# Side-chain swaps in a nanobody designed against ribosomal protein bS20

The target was the bacterial small ribosomal subunit protein bS20: MPITKSAQKHMRQSLKRRLRNRAAKSTLKTVIKKVRTGIEGSDRDAAEKAFLQAVPTIDRAASKGFIHKNAAARYKSRLARQVHALPQSS

The starting binder was this nanobody, numbered sequentially along its chain: QVQLQESGGGLVQAGGSLRLSCAASGRTDSIYYMGWFRQAPGKEREFVATINSGGSRIYYTDSVKGRFTISRDNAKNTVYLQMNSLKPDDTAVYYCAAFLGYRSGGSWSYFEFYWGQGTQVTVSS

Predicted starting complex, target first:
């Protein structure tokens, strides 16, 4: 059976959304993992720089609807707390 | 409950300089970092530079080290970004950011993050 133009457009748009959502979740996981790696290694400077780089990605994930805004606030607050618990380098 | 106002953006030729300012008002006593992020068209917002309230911890993204200098005037709750040797790749909206930390019982209890409205920096080749 031939697929209608409307059905082809819907399929193309649905696949595009799925690929975008998967990539965004992977990116979010990666930036959070980098912060956690710095925290686990007790490297205050690496953890702080990784956190600074992660903030816009966390905010973008909330603005795009991949995570709720309350979850984004919780991620940022918990990571900031963990970074601040590390001893300062000097 | 913090408001941030950026200024100093504009058009400049490659190799030129600009100085951005960001004044904070409201509950500024809880600010532990102020700094700058930027967002080029079609790109994600990225960290540029931050300075803590005491001035002792300063971080730069690698692509601006040696060209950009962040400083602050605590009496005015204002941070500055001196941008030298500008390149077309520096073209972006520059956002001031304030990171606030709150204590309860001597321990950090939570954090809040505020953004300015942004100022455009355009570097022509």
């Amino acid at each position: 059976m031939p697929i209608t133009k409307s059905a082809q457009k819907h399929m193309r748009q649905s696949l595009k959304r799925r690929l975008r959502n998967r990539a965004a979740k992977s990116t979010l996981k990666t930036v959070i993992k980098k912060v956690r790696t710095g925290i686990e290694g007790s490297d205050r400077d690496a953890a702080e720089k990784a956190f600074l780089q992660a903030v816009p990605t966390i905010d973008r994930a909330a603005s795009k609807g991949f995570i709720h805004k309350n979850a984004a606030a919780r991620y940022k607050s918990r990571l900031a707390r963990q970074v601040h618990a590390l001893p300062q380098s000097s | 409950q913090v408001q941030l106002q950026e200024s100093g953006g504009g058009l400049v030729q490659a190799g030129g300089s600009l100085r951005l300012s960001c004044a904070a008002s409201g509950r500024t006593d809880s600010i532990y970092y102020m700094g700058w992020f930027r967002q080029a068209p079609g790109k994600e917002r990225e960290f540029v530079a931050t300075i803590n309230s005491g001035g002792s911890r300063i971080y730069y993204t690698d692509s601006v080290k040696g060209r950009f200098t962040i400083s602050r005037d605590n009496a005015k709750n204002t941070v500055y970004l001196q941008m030298n040797s500008l390149k077309p790749d520096d073209t972006a909206v520059y956002y001031c950011a304030a990171f606030l930390g709150y204590r309860s019982g001597g321990s950090w209890s939570y954090f809040e993050f505020y953004w300015g409205q942004g100022t455009q920096v355009t570097v022509s080749s």

All structures and effects on binding described here were computed rather than measured.

## CDR3 and the hydrophobic patch

The first trial, F99M in the binder's CDR3 loop, was predicted to impair binding severely. F99 had rested against a hydrophobic patch formed by target F51, L52 and V55. Methionine is also nonpolar, but its flexible chain probably could not stand in for a flat ring, and no reliable pose emerged.

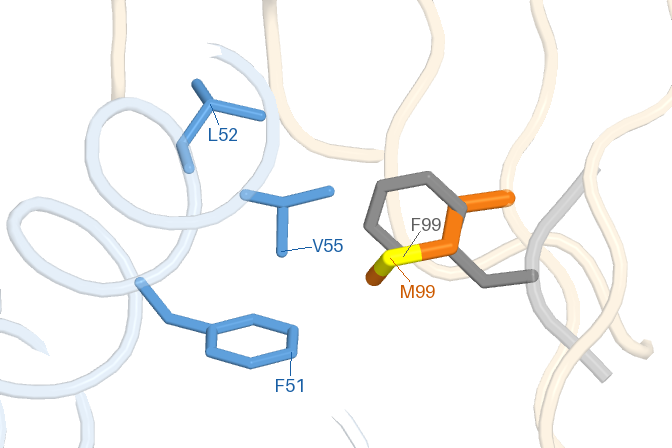
F99M is shown with the old side chain in gray, the new one in orange, and target F51, L52 and V55 in blue. In every panel, a dashed line is a polar contact in that particular model; the text counts only contacts that most of the models share.

F99P ranked far worse than the starting design. The complex could not be modelled with confidence. Proline removed the ring that had covered the patch, and it may also have distorted the loop's backbone.

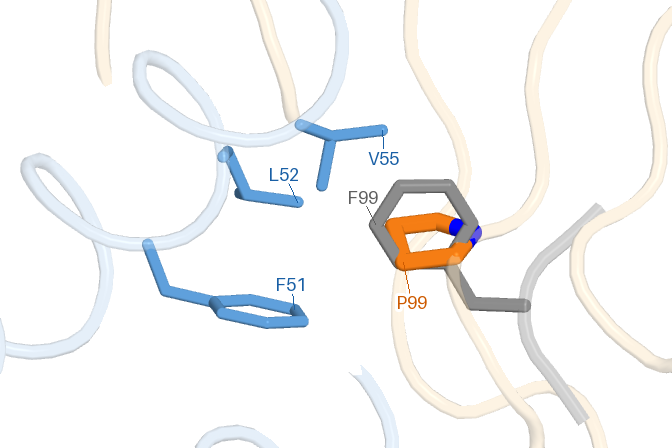
F99P is shown beside target F51, L52 and V55.

F99V was predicted to destabilize the complex greatly, so the starting design remained the current lead. Valine is hydrophobic but short, and presumably could not span the same target surface. Its pose was too uncertain to interpret.

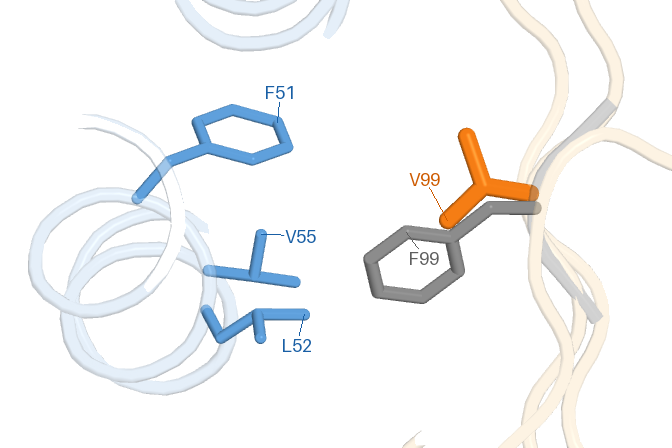
The F99V variant is laid onto the earlier design's pose, with target F51, L52 and V55.

## Polar contacts of CDR2 and CDR3

R57K, in CDR2, left predicted binding about the same and was not kept. Binder R57 had formed salt bridges with target D45 and E48 while lying near the positive target R44. Lysine retained the bridge to D45 and avoided R44, and the backbone of binder Y60 gained a hydrogen bond to target K49. These changes may have offset the lost bridge to E48.

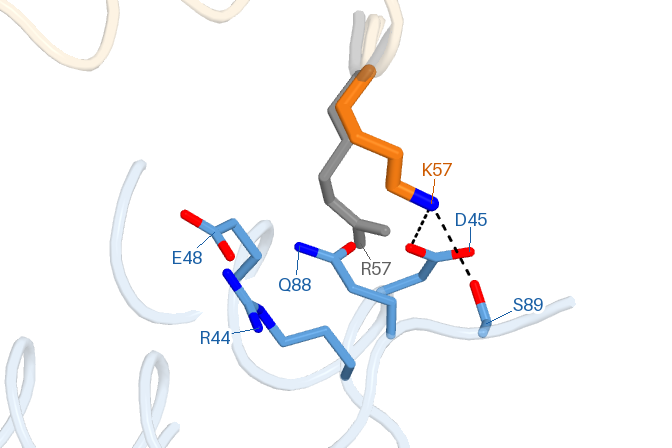
R57K is shown with target R44, D45, E48 and Q88.

With Y110K, in CDR3, the design ranked about level with the current lead, which stayed in place. The tyrosine had only grazed target S77 and R81, and lysine found no lasting partner. Binder E44 lost its salt bridge to target R60, and CDR3 lost backbone hydrogen bonds to target S77 and R81. The contacts did not explain why this cost so little.

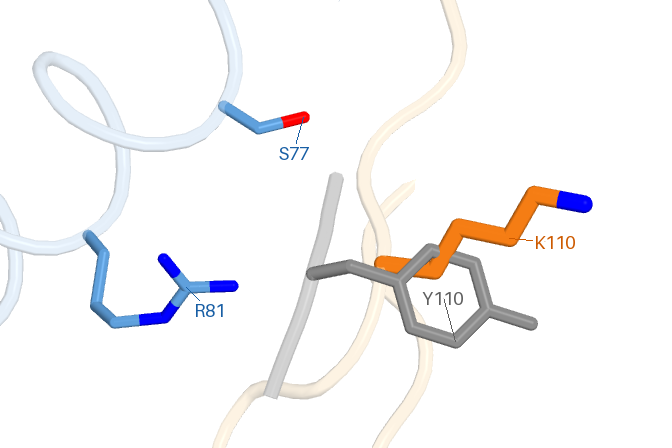
Y110K is shown near target S77 and R81.

## The aromatic residues of CDR3

F113A was predicted to improve binding and became the current lead. Binder F113 had lain against target F51 and K76, whereas alanine only brushed V55 and D59. The pose shifted: binder Y33 reached target L52, while binder F47 and the backbone of Y60 engaged target K49. In exchange, F47 left L52, and binder E44 lost its hydrogen bond to target T57 and its packing against R60. Removing the ring probably let the nanobody settle into a better overall fit.

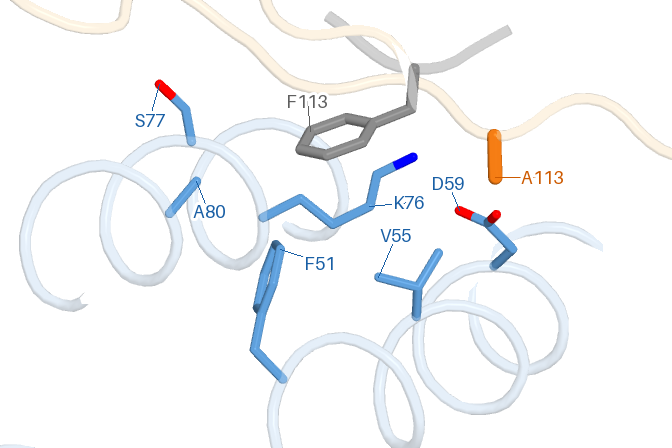
F113A is shown with target F51, V55, D59 and K76.

W108S, made on this new lead, ranked worse. In the shifted pose, binder W108 had covered target A80, R81 and H84 and made a backbone hydrogen bond to R81. Serine held none of these contacts, and binder Y32 also came away from H84. A small polar group seemed unable to replace the broad indole surface.

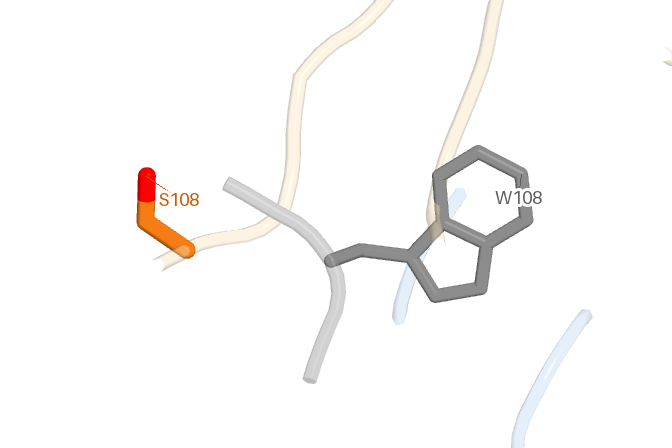
W108S is shown with the old binder laid onto the new pose and no target residue near enough to draw.

The swap F99N was predicted to impair binding heavily. In the current lead, F99 still sat on target L52 and V55, and with asparagine there was no trustworthy pose. A polar amide is a poor partner for these hydrocarbon side chains, although the earlier nonpolar swaps suggested that losing the ring was damaging in itself.

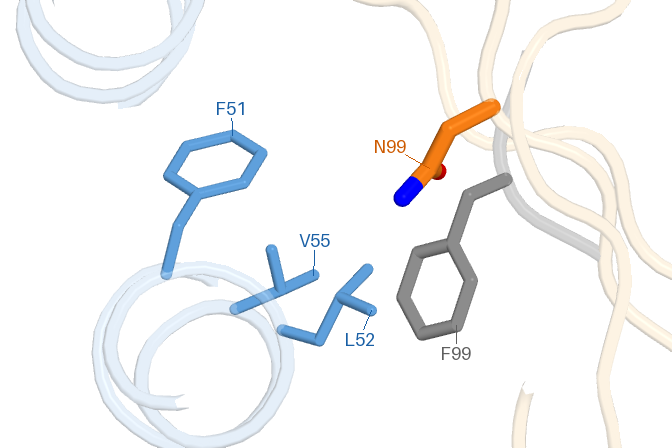
F99N is shown beside target F51, L52 and V55.

F111L was predicted to stabilize the complex and was carried forward with F113A. Binder F111 had contacted target F51, K76 and A80, with a backbone hydrogen bond to K76. Leucine made no persistent contact, but the neighbouring binder Y110 took over F51 and K76, and binder W108 gained a hydrogen bond to target H84. The benefit therefore appeared to come from rearrangement of the loop.

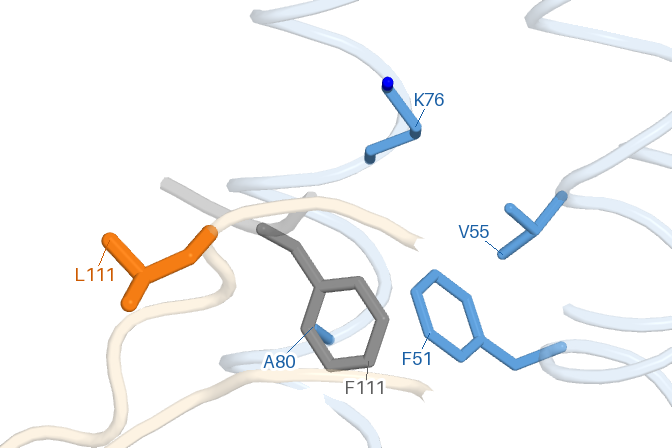
F111L is shown with target F51, V55, K76 and A80.

## Around target L52 and V55

T50L, in CDR2, ranked worse than the current lead. Threonine and leucine both touched target L52, so the contacts offered no clear explanation. A larger hydrophobic group can suit such a partner, but there may have been too little room for it here.

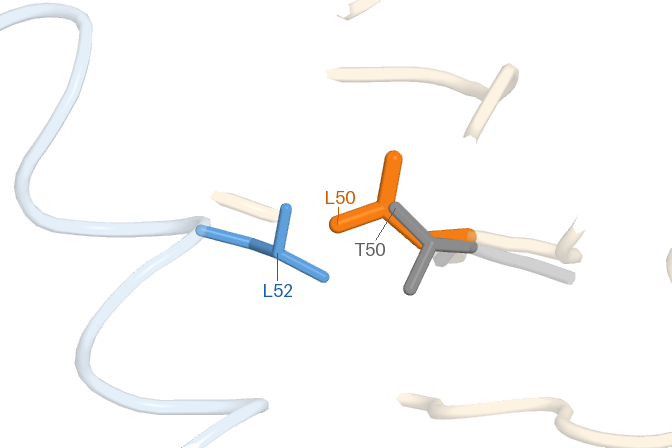
T50L is shown next to target L52.

For F99L, the prediction was a strongly destabilized complex. Leucine kept the contact with target V55 but lost L52. Binder F37 picked up L52, while binder W108 lost its hydrogen bond to target H84. Even a fairly large aliphatic side chain apparently could not bridge the patch as phenylalanine had.

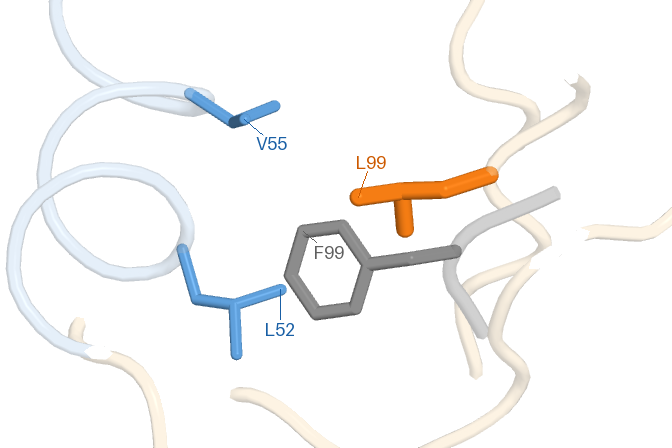
F99L is shown with target L52 and V55.

## The rings beside target H84

W108Y was predicted to impair binding. Tyrosine still lay against target A80 and H84, but lacked the hydrogen bond that tryptophan had made to H84. A new hydrogen bond from binder R57 to target Q88 did not make up the difference. The smaller ring, the missing bond or both could have been responsible.

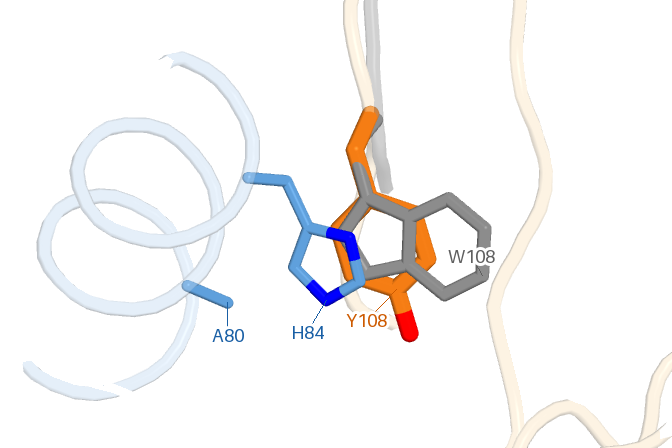
W108Y is shown beside target A80 and H84.

In CDR1, Y32S ranked worse and was dropped. Binder Y32 had leaned on target H84, whereas serine had no stable contact with the target. Binder Y110 also slipped off target A80, although binder R57 gained packing against target R44. Together with the swaps at binder position 108, this suggested that H84 was best met by large aromatic groups.

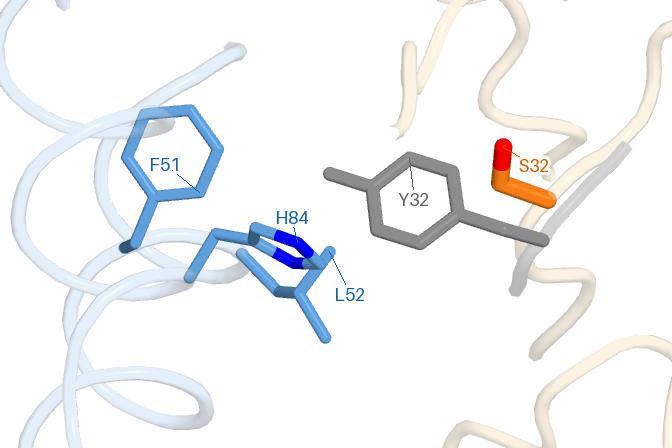
Y32S is shown with target F51, L52 and H84.

## The helix bearing target E48 and L52

Y33L, also in CDR1, made little difference to predicted binding and was not adopted. Binder Y33 had hydrogen-bonded to target E48 and pressed against both E48 and L52, while leucine only skimmed them. The binder's framework seemed to compensate, as F37 and F47 gained contact with target L52 and R45 with target P56. Other contacts, including the bond from binder Y60 to target K49, disappeared.

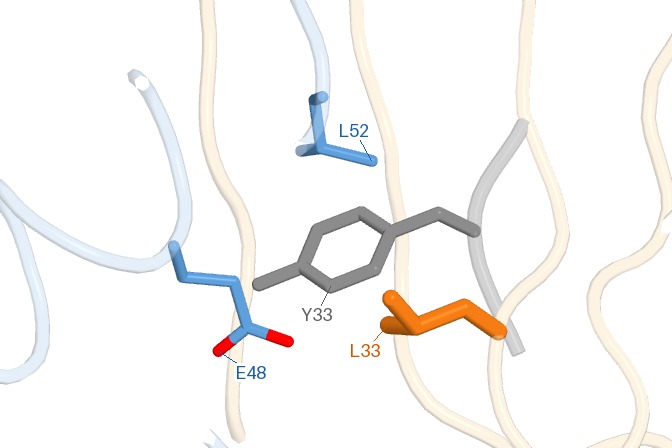
Y33L is shown near target E48 and L52.

F99W ranked far worse than the current lead. Tryptophan touched target L52 and V55 just as phenylalanine had, so the contacts alone did not account for the drop. With smaller, more flexible and now larger side chains all disfavored, the site seemed to require phenylalanine's particular size and shape.

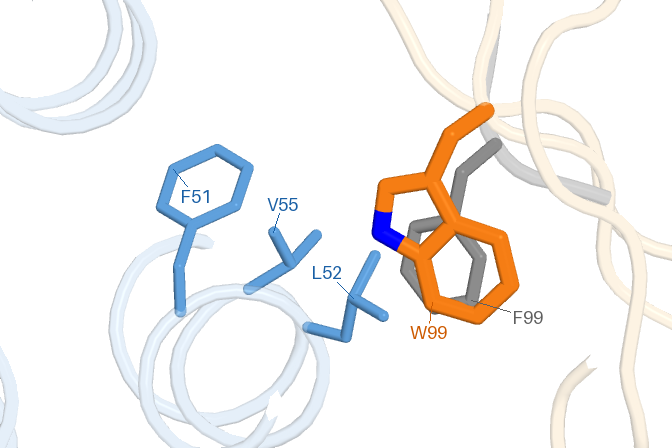
F99W is shown with target F51, L52 and V55.

Y33T was predicted to improve binding, and it joined F111L and F113A in the current lead. Threonine gave up target E48 but stayed against L52, which binder F47 now also reached. Binder R57 traded its salt bridge to target D45 for a hydrogen bond to Q88, and binder W108 lost its hydrogen bond to target H84. Compact, branched threonine may have fitted against L52 more snugly than either tyrosine or leucine.

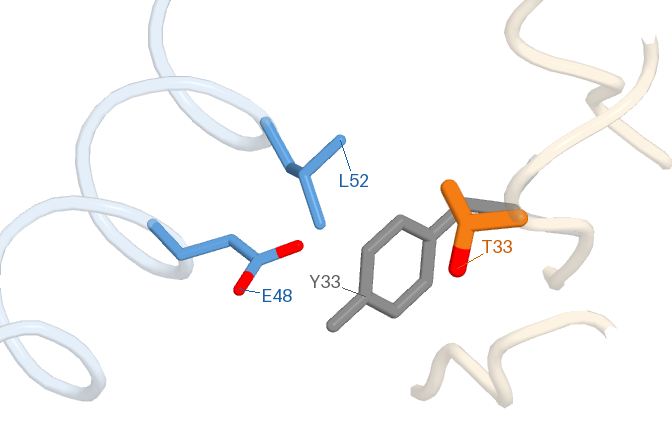
Y33T is shown beside target E48 and L52.

## The target's C-terminal region and acidic patch

Tried again on this lead, W108S was predicted to destabilize the complex severely. Tryptophan had stretched across target A80, R81 and H84, and serine again made no lasting contact. Binder R103 also lost its hydrogen bond to the backbone of H84. Since W108 had no hydrogen bond to H84 in this lead, its value probably lay mainly in the surface it covered.

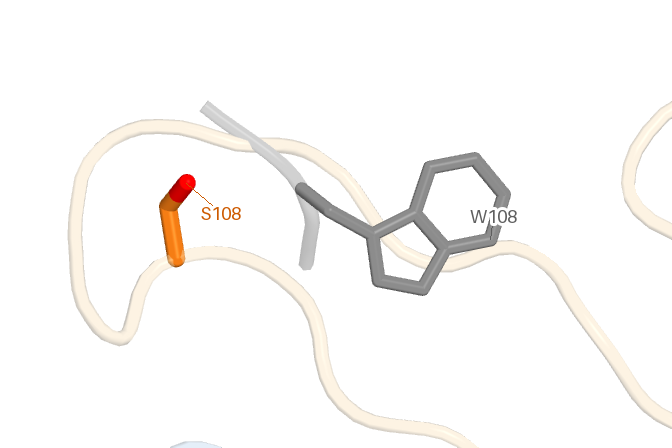
W108S is shown with the old binder superimposed on the new pose, where no target residue is close enough to appear.

R57W ranked far worse and was discarded. Arginine had made a salt bridge to target E48 and a hydrogen bond to Q88, whereas tryptophan merely rested on Q88. Binder Y59 lost its hydrogen bond to E48, and binder T33 and W108 lost target L52 and R81, respectively. New framework contacts with target L52 and Q53 did not compensate. Because lysine had been tolerated earlier, the likely causes were the lost positive charge and the added bulk.

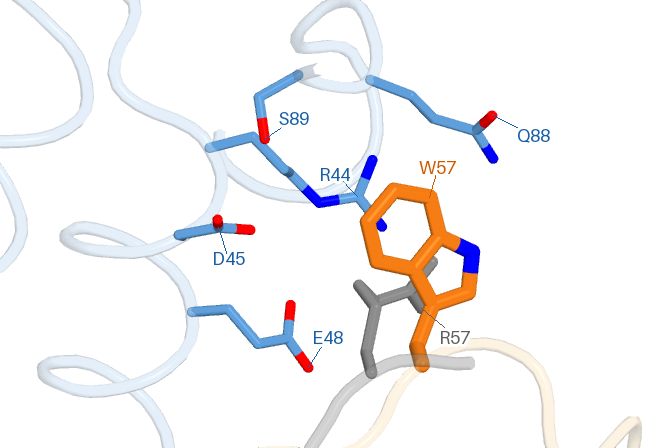
R57W is shown with target R44, D45, E48 and Q88.

## The interface as a whole

The best design carried Y33T/F111L/F113A, ranked far better than the start and had a confidently predicted interface. Its sequence was: QVQLQESGGGLVQAGGSLRLSCAASGRTDSIYTMGWFRQAPGKEREFVATINSGGSRIYYTDSVKGRFTISRDNAKNTVYLQMNSLKPDDTAVYYCAAFLGYRSGGSWSYLEAYWGQGTQVTVSS

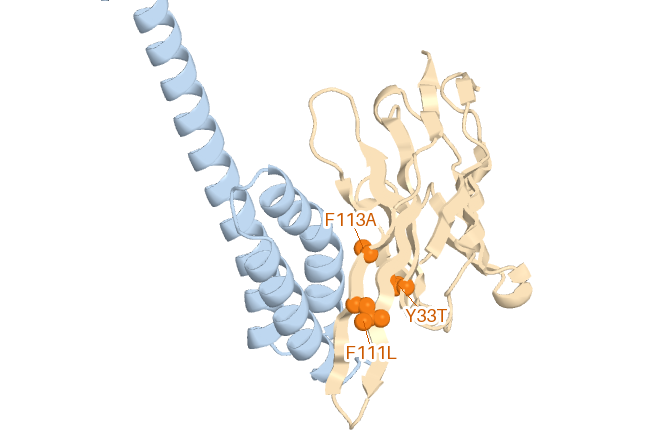
The final complex is shown with the target in pale blue, the binder in pale orange and the Y33T/F111L/F113A side chains as orange spheres.

The predictions favored a binder anchored by phenylalanine at position 99 against target L52 and V55. Every replacement tried there ranked far worse. Nearby, they favored compact threonines at binder positions 33 and 50, where leucine offered no gain or did harm. The binder's framework rings extended this surface, with F47 on target K49, L52 and Q53, and F37 and W115 on target P56.

Around target A80, R81 and H84, the predictions favored broad aromatic side chains, namely binder W108 and Y32. Serine was disfavored at both positions, and even tyrosine fell short at 108. Near the acidic target D45 and E48, they favored arginine or lysine over tryptophan at binder position 57, alongside the hydrogen bonds of binder Y59, which was never varied.

Large rings were not favored everywhere. Alanine at binder position 113 and leucine at 111 ranked better than phenylalanine despite making little direct contact, leaving binder Y110 to cover target F51, K76 and A80. Overall, the predictions favored keeping the rings at 32, 99 and 108 and the positive charge at 57, while avoiding bulky aromatics at 33, 111 and 113.